# Side-chain swaps in a minibinder against a trafficking protein particle complex subunit

A phenylalanine on a helix marks the site studied here, with a leucine and a histidine on neighbouring turns and a second phenylalanine on a nearby strand. The target was a eukaryotic trafficking protein particle complex subunit, possibly a single domain of it, and the binder was a helical protein of 74 residues. All structures and outcomes below were computed, and none was tested experimentally.

Target sequence: MPINAYFVIVAKDCPIYELEISTSKRTDQSQLKQFVLHASLDVVEELQWTTNNLYLKSIDKFNEFNIYGFVTAGNVRFLLLFENDKKNDDTIKNFFSDVFELYIKIQMNPFYELYSPITSQDFDNRVKQLANKYIT

Starting binder sequence: RPRRTARDVLREVLEGLERGVPPDEIVRRAADFFRRVTDDPRLARYFFNFLTARFRAAGSEEGLAALDRFFPFV

Predicted complex (target, then binder):
Amino acid sequence: MPINAYFVIVAKDCPIYELEISTSKRTDQSQLKQFVLHASLDVVEELQWTTNNLYLKSIDKFNEFNIYGFVTAGNVRFLLLFENDKKNDDTIKNFFSDVFELYIKIQMNPFYELYSPITSQDFDNRVKQLANKYIT
Amino acid sequence: RPRRTARDVLREVLEGLERGVPPDEIVRRAADFFRRVTDDPRLARYFFNFLTARFRAAGSEEGLAALDRFFPFV
Repeated sequence: MPINAYFVIVAKDCPIYELEISTSKRTDQSQLKQFVLHASLDVVEELQWTTNNLYLKSIDKFNEFNIYGFVTAGNVRFLLLFENDKKNDDTIKNFFSDVFELYIKIQMNPFYELYSPITSQDFDNRVKQLANKYIT
Repeated sequence: RPRRTARDVLREVLEGLERGVPPDEIVRRAADFFRRVTDDPRLARYFFNFLTARFRAAGSEEGLAALDRFFPFV
């Protein structure tokens, strides 16, 4: 079964990290997922104030897309979109939690400007490993 | 106060494309909405990028021309 997912970390309404987890090579599908993810930030903002949990579970559904959210105390938003798939909540929660732990380590680096784009290749490699572990 | 969202616009565009609505009309109506979304310019750019990719995949020169005409603000 092909896996088509898209992960983004957003700070101050700007994406600071993006990863497409897809067996498809269609550019229009990638652009569609980016649009849907960005448009879902309004829903995240409404939901994040309804709970003390960082993991928001499923936040939005649009056609064949299922979107899951996770928001830190610093208002950094982690979004994961799946196309034609529904994953176990524990799996998605664990993925978010493990990526959040990596993100905390980025924040602890005194040379990292808070909320700036994440350019670390090590971070990218580790997120890809987590995606392989939990998503693919 | 009814609020028409960017997701509503996307849904309308996808439905119009499926039904064969002319690209000029589809793009013009979408541009009317996104021209007013000045506090989130990334939203309009992502939408523009999507339609560009979709029209290229379909070989729609009419659609690409409509994007150039109605989305000069991106």

The helical phenylalanine, target Phe35, was surrounded by binder Leu10, Phe34, Leu43, Tyr46 and Phe47. The binder's first helix also covered target Phe62, while its third ran along the target from His38 to Thr27. Each variant was built on the current lead, the best design up to that point, and its swaps were carried forward only if it outperformed that lead. All swaps refer to the binder.

## 1. Asn49Thr and Phe50Trp

Together, Asn49Thr and Phe50Trp were predicted to weaken binding greatly. In the starting design's third helix, Asn49 lay against target Gln31, and Phe50 against Gln31 and Leu32. The variant could not be placed reliably on the target, so its contacts were unknown. A branched threonine, which suits helices poorly, or the bulkier tryptophan could have been responsible.

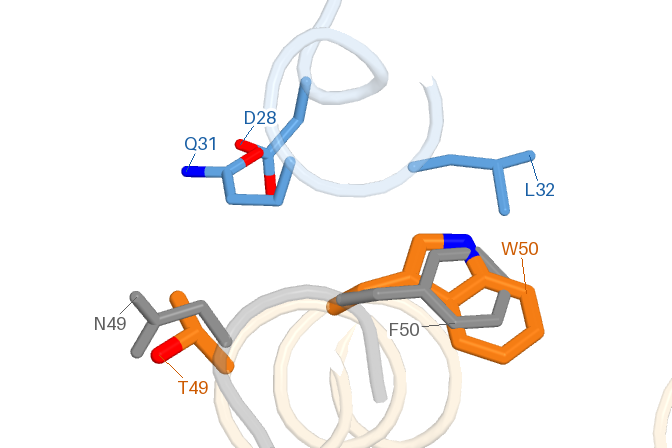
Asn49Thr and Phe50Trp are shown near target Asp28, Gln31 and Leu32, with old side chains in gray, new ones in orange and target residues in blue. In every panel, a dashed line is a polar contact in that particular model; the discussion ignores those that don't recur across predictions.

## 2. Phe50Leu and Arg54Lys

The variant carrying Phe50Leu and Arg54Lys was expected to be a much weaker binder. Leucine removed the ring that had covered target Gln31 and Leu32, while lysine kept the charge of Arg54 but shortened the side chain that had formed a salt bridge with target Asp28. No dependable binding arrangement emerged, and the two effects could not be separated.

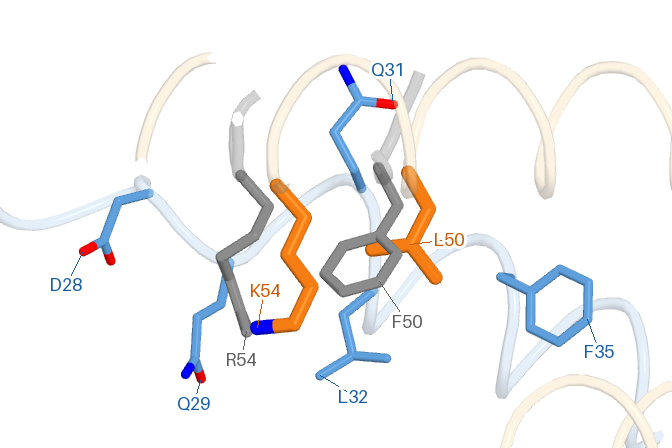
Phe50Leu and Arg54Lys are shown beside target Asp28, Gln31, Leu32 and Phe35.

## 3. Ala57Arg

Ala57Arg was predicted to improve binding, and this variant became the current lead. The alanine, near the end of the third helix, had made no consistent contact with the target. Arginine reached the loop residue Arg26 and rested against it. Although this brought like charges together, arginines can stack through their flat ends, and the added contact may have outweighed the repulsion.

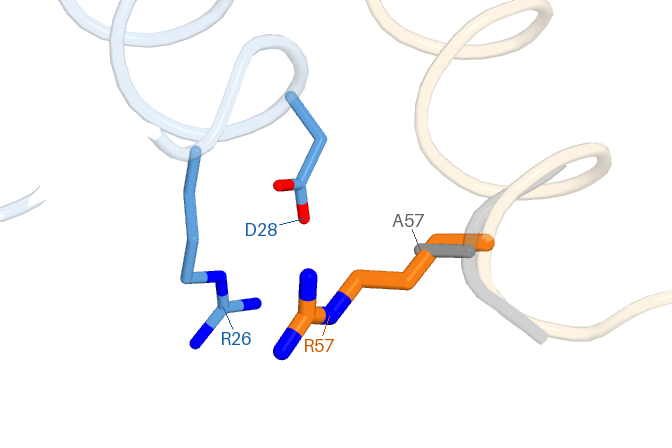
Ala57Arg is shown with target Arg26 and Asp28.

## 4. Arg7Leu

With Arg7Leu, the binder was predicted to bind far more weakly. From the first helix, Arg7 had formed a salt bridge with target Asp60, hydrogen-bonded to the backbone of Lys61 and leaned on Phe62. Leucine met target Val36 and Ala39 instead. Binder Phe50 gained contact with Asp28, but Leu10 parted from Leu32 and Asp40 from His38. A short hydrophobic side chain apparently could not replace a long, charged link to the target's strand.

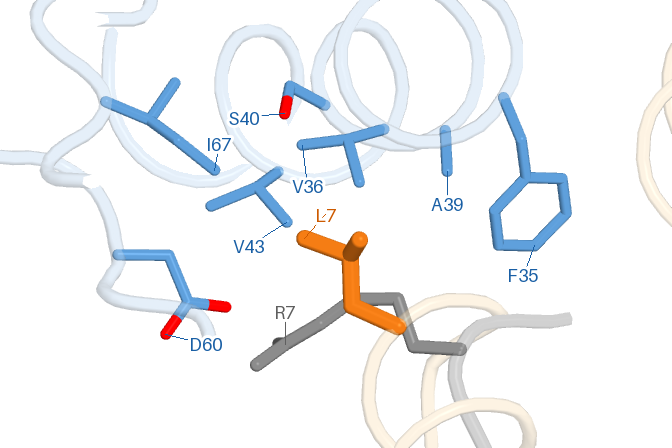
Arg7Leu is shown among target Phe35, Val36, Ala39 and Asp60.

## 5. Phe50Trp

On its own, Phe50Trp was predicted to impair binding severely. Tryptophan kept the contacts with target Gln31 and Leu32 and added Asp28. At the other end of the interface, however, binder Arg7 lost its backbone hydrogen bond and Leu14 left target Phe62. The double ring may have been too large to fit without shifting the binder, which would also be consistent with variant 1.

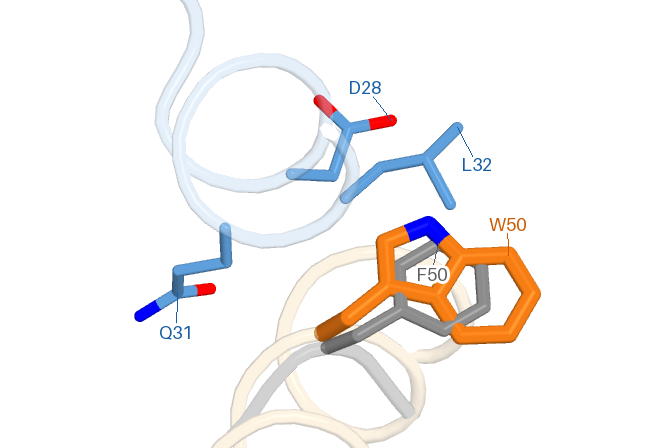
Phe50Trp is shown against target Asp28, Gln31 and Leu32.

## 6. Arg11Thr and Leu43Phe

Combining Arg11Thr with Leu43Phe was predicted to weaken binding sharply. Arg11 had lain against target Phe62, and Leu43 had sat among Phe35, His38 and Ala39. The swaps shortened one side chain and enlarged the other, but the resulting complex was too uncertain to show which mattered.

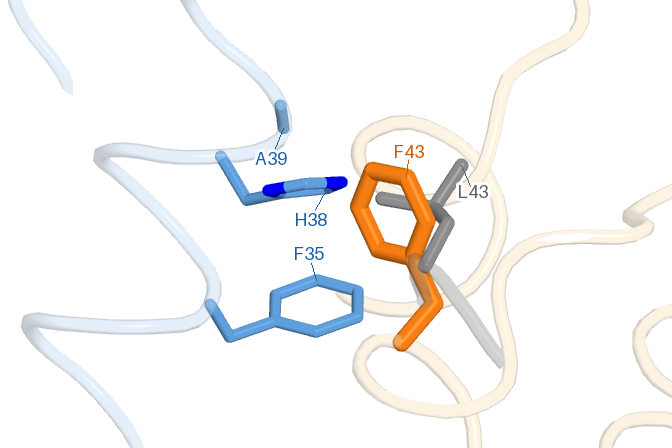
Leu43Phe is shown with target Phe35, His38 and Ala39.

## 7. Leu14Met and Gly16Leu

Leu14Met with Gly16Leu was expected to give a far weaker binder. Leu14 had helped cover target Phe62, whereas methionine touched Leu32 instead. Position 16 made no lasting target contact as either residue. Binder Phe50 gained Asp28, and Asp40 lay less closely against His38. Uncovering part of Phe62 was a plausible cost, although replacing the glycine could also have disturbed the binder's first helix.

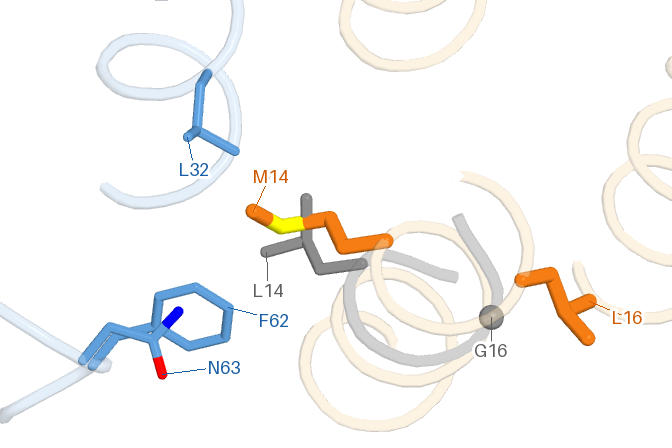
Leu14Met and Gly16Leu are shown with target Leu32, Phe62 and Asn63.

## 8. Leu43Phe

Leu43Phe alone was predicted to impair binding greatly. Phenylalanine met the same target residues as leucine: Phe35, His38 and Ala39. Binder Phe50 lost Gln31, while new contacts joined binder Arg1 to Glu46, Ala6 to Phe35 and Arg11 to Asn63. These gains made the outcome hard to explain from contacts alone. One possibility was that the rigid ring fitted this central position poorly and tilted the binder.

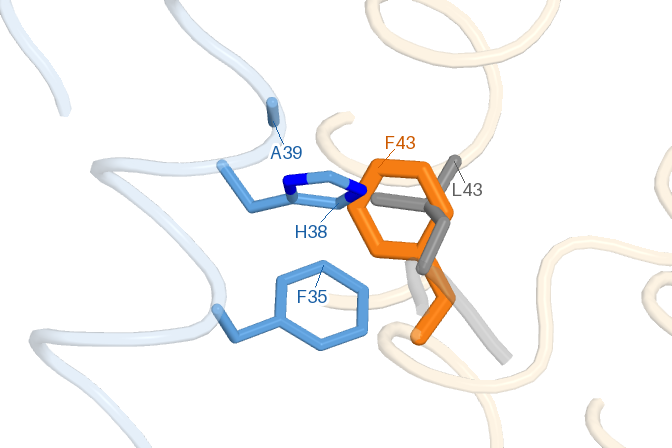
Leu43Phe is shown facing target Phe35, His38 and Ala39.

## 9. Arg7His and Leu10Phe

The pair Arg7His and Leu10Phe was predicted to make the binder bind much more weakly. Histidine lacks the reach and dependable positive charge with which Arg7 had engaged target Asp60. Phenylalanine added bulk where Leu10 had fitted between target Leu32, Phe35 and Phe62. Either change could have been harmful, and the variant's position on the target remained unresolved.

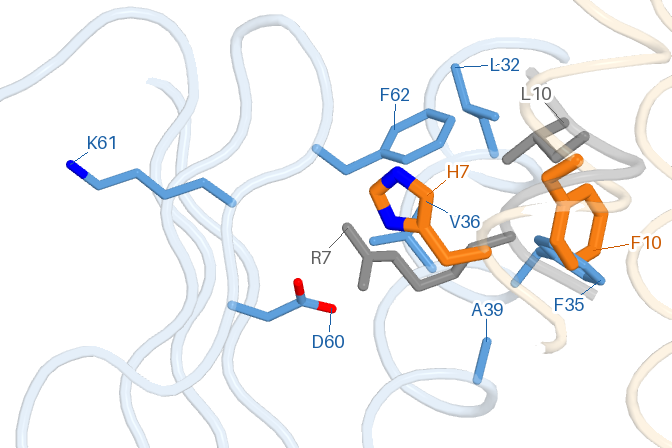
Arg7His and Leu10Phe are laid onto the earlier design's pose, near target Leu32, Phe35, Asp60 and Phe62.

## 10. Arg7Met and Arg11Phe

Arg7Met and Arg11Phe together were predicted to weaken binding greatly. Both arginines had flanked target Phe62, and neither replacement could form the salt bridge with Asp60. No trustworthy complex was obtained. The result agreed with a need for charge at position 7, though the swap at position 11 may have contributed.

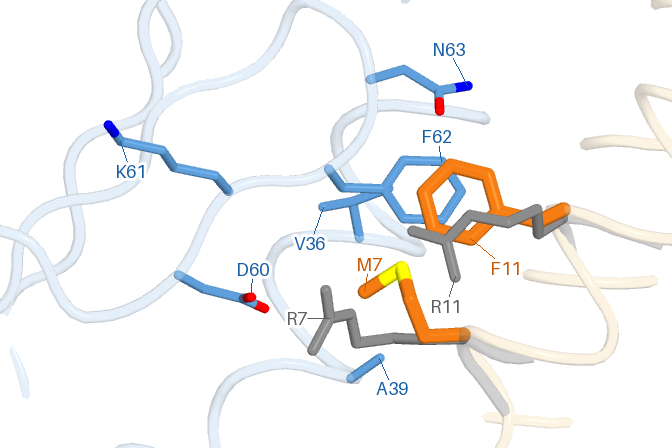
Arg7Met and Arg11Phe are superimposed on the earlier design's pose, beside target Asp60, Lys61, Phe62 and Asn63.

## 11. Phe47Tyr

Phe47Tyr was expected to produce a much weaker binder. Phe47, in the third helix, had pressed against target Phe35, and the tyrosine variant had no well-defined placement. Since the only addition was a hydroxyl, a likely explanation was that this hydrophobic position offered it neither room nor a hydrogen-bonding partner.

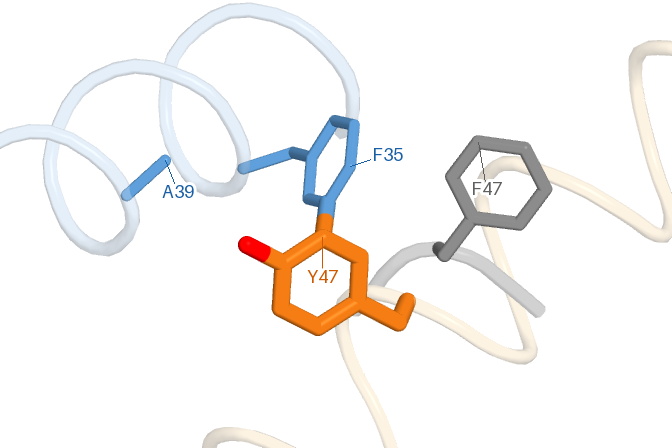
Phe47Tyr is shown next to target Phe35 and Ala39.

## 12. Ala6Trp and Arg57Glu

Ala6Trp with Arg57Glu was predicted to impair binding. Alanine had only grazed target Phe35, whereas tryptophan spread over Phe35, Val36 and Ala39. Glutamate gave up the contact with target Arg26, despite its opposite charge, and just brushed Asp28. Binder Ala53 gained Gln31, but Arg7 lost its backbone hydrogen bond, and Asp40 and Arg42 drew back from target His38 and Pro15, respectively. Crowding by tryptophan and loss of the arginine were both possible causes.

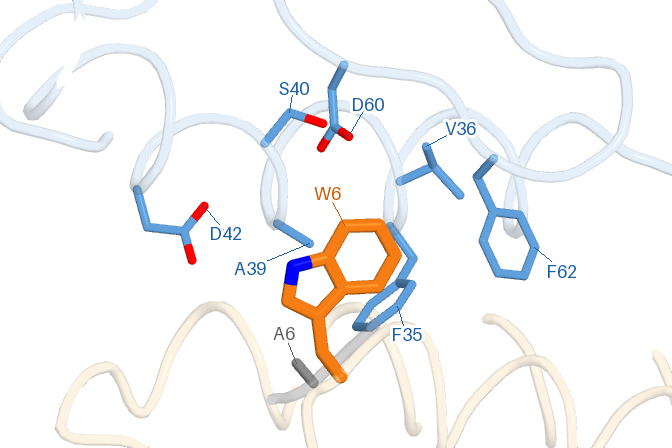
Ala6Trp is shown with target Phe35, Val36 and Ala39.

## 13. Arg54Glu

Arg54Glu was predicted to weaken binding severely. Arg54 had paired with target Asp28 while lying close to the like-charged Arg26. Reversing the charge left no credible model of the complex. Repulsion between the glutamate and Asp28 may have outweighed any attraction to Arg26.

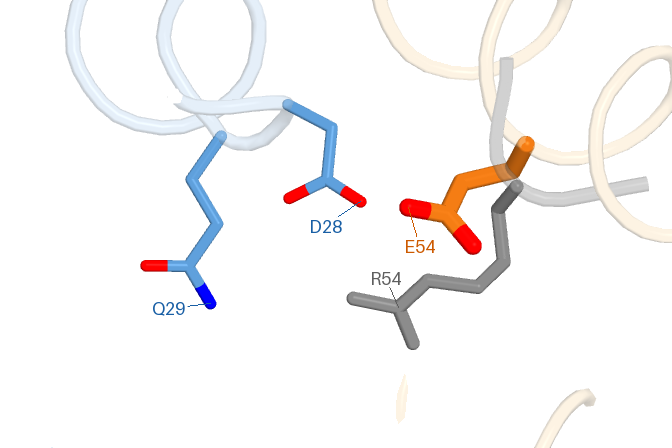
Arg54Glu is shown near target Asp28 and Gln29.

## 14. Tyr46Leu and Phe50Tyr

With Tyr46Leu and Phe50Tyr, the binder was predicted to bind more tightly, and both swaps entered the current lead. Leu46 retained the tyrosine's contacts with target Gln34, Phe35 and His38. Tyr50 kept Gln31 and Leu32 and extended to Asp28. Binder Arg7 gained Ala39 but lost its backbone hydrogen bond, and Arg54 left both Arg26 and Asp28, so neither that bond nor the Arg54 salt bridge was indispensable.

Leucine may have seated more compactly, while tyrosine may have suited a partly polar surface without the bulk of tryptophan. Neither swap was tried alone, so the credit belonged to the pair.

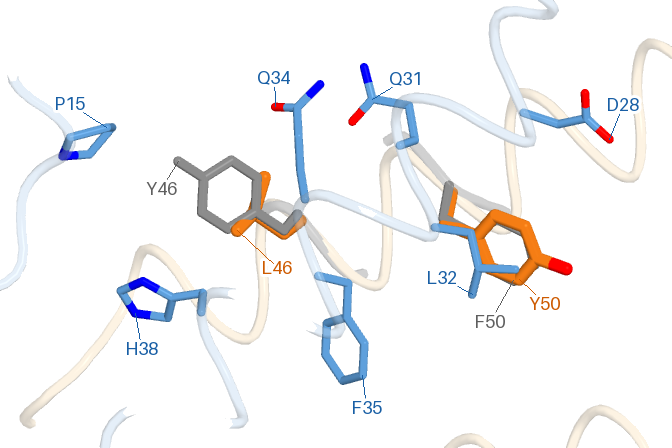
Tyr46Leu and Phe50Tyr are shown along target Asp28, Gln31, Leu32, Gln34, Phe35 and His38.

## 15. Arg42Tyr and Phe70Glu

The variant with Arg42Tyr and Phe70Glu was expected to be a weaker binder. Tyrosine preserved the arginine's contacts with target Pro15 and His38, although binder Asp40 lay less closely against His38. Position 70, in the fourth helix, stayed clear of the target throughout. The contacts explained little, but losing a positive charge near target Asp13, or weakening the binder's own fold, might have mattered.

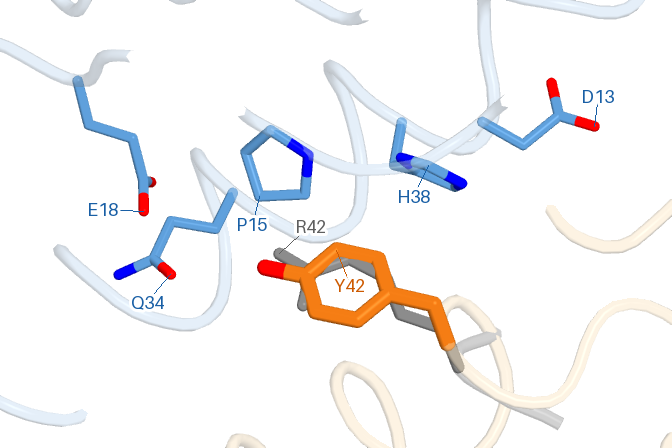
Arg42Tyr is shown with target Asp13, Pro15, Glu18 and His38.

## 16. Leu43Met and Asn49Ser

Leu43Met and Asn49Ser were jointly predicted to impair binding. Methionine retained target Phe35, His38 and Ala39, while the shorter serine hardly reached Gln31. The cost could have come from that thinner contact or from methionine's greater flexibility.

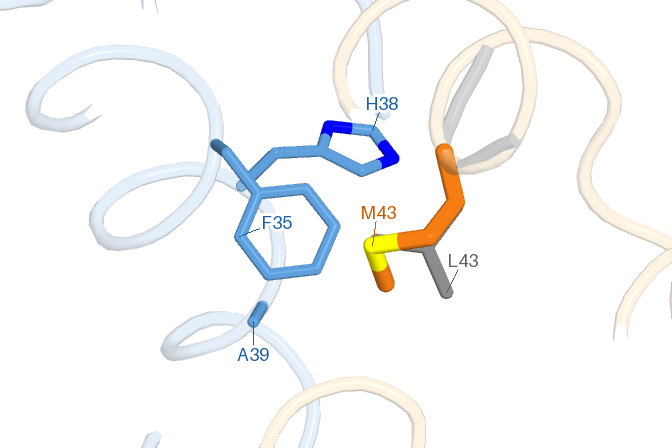
Leu43Met is shown against target Phe35, His38 and Ala39.

## What the target wants from a binder

The best design was variant 14, which carried Ala57Arg, Tyr46Leu and Phe50Tyr. It had a confidently modelled interface and was predicted to bind far more tightly than the starting design.

Final binder sequence: RPRRTARDVLREVLEGLERGVPPDEIVRRAADFFRRVTDDPRLARLFFNYLTARFRRAGSEEGLAALDRFFPFV

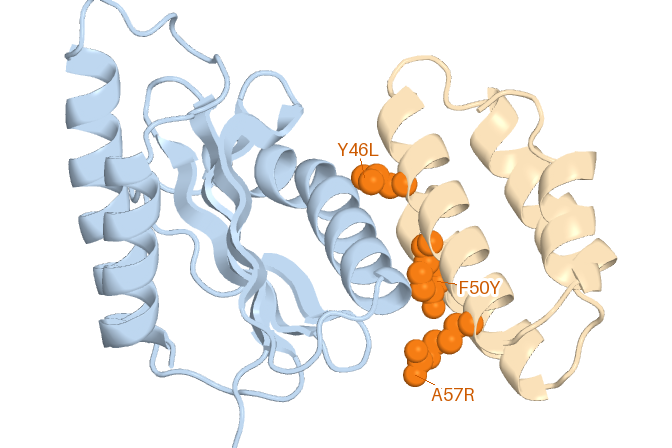
The final complex is shown with the target in pale blue, the binder in pale orange and the side chains that differ from the start as orange spheres.

The predictions favored a closely fitted hydrophobic surface around target Phe35, built from leucines at binder positions 10, 43 and 46 and phenylalanines at 34 and 47. They also favored keeping target Phe62 covered by binder Arg7, Leu10, Arg11 and Leu14. Position 7 appeared to need a long, positive side chain, and in the final design its arginine formed salt bridges with target Asp42 and Asp60.

Toward the edges, the preferred design had a single aromatic ring at position 50, as tyrosine alongside Leu46, and an arginine at 57 against target Arg26. It retained Asn49 beside target Gln31, and Asp40 and Arg42 beside target His38.

The clearest things to avoid, each from a single swap, were leucine at 7, phenylalanine at 43, tyrosine at 47, tryptophan at 50 and glutamate at 54. Larger side chains sometimes added contacts while predicted binding fell, which suggested that fit mattered more than bulk on this surface.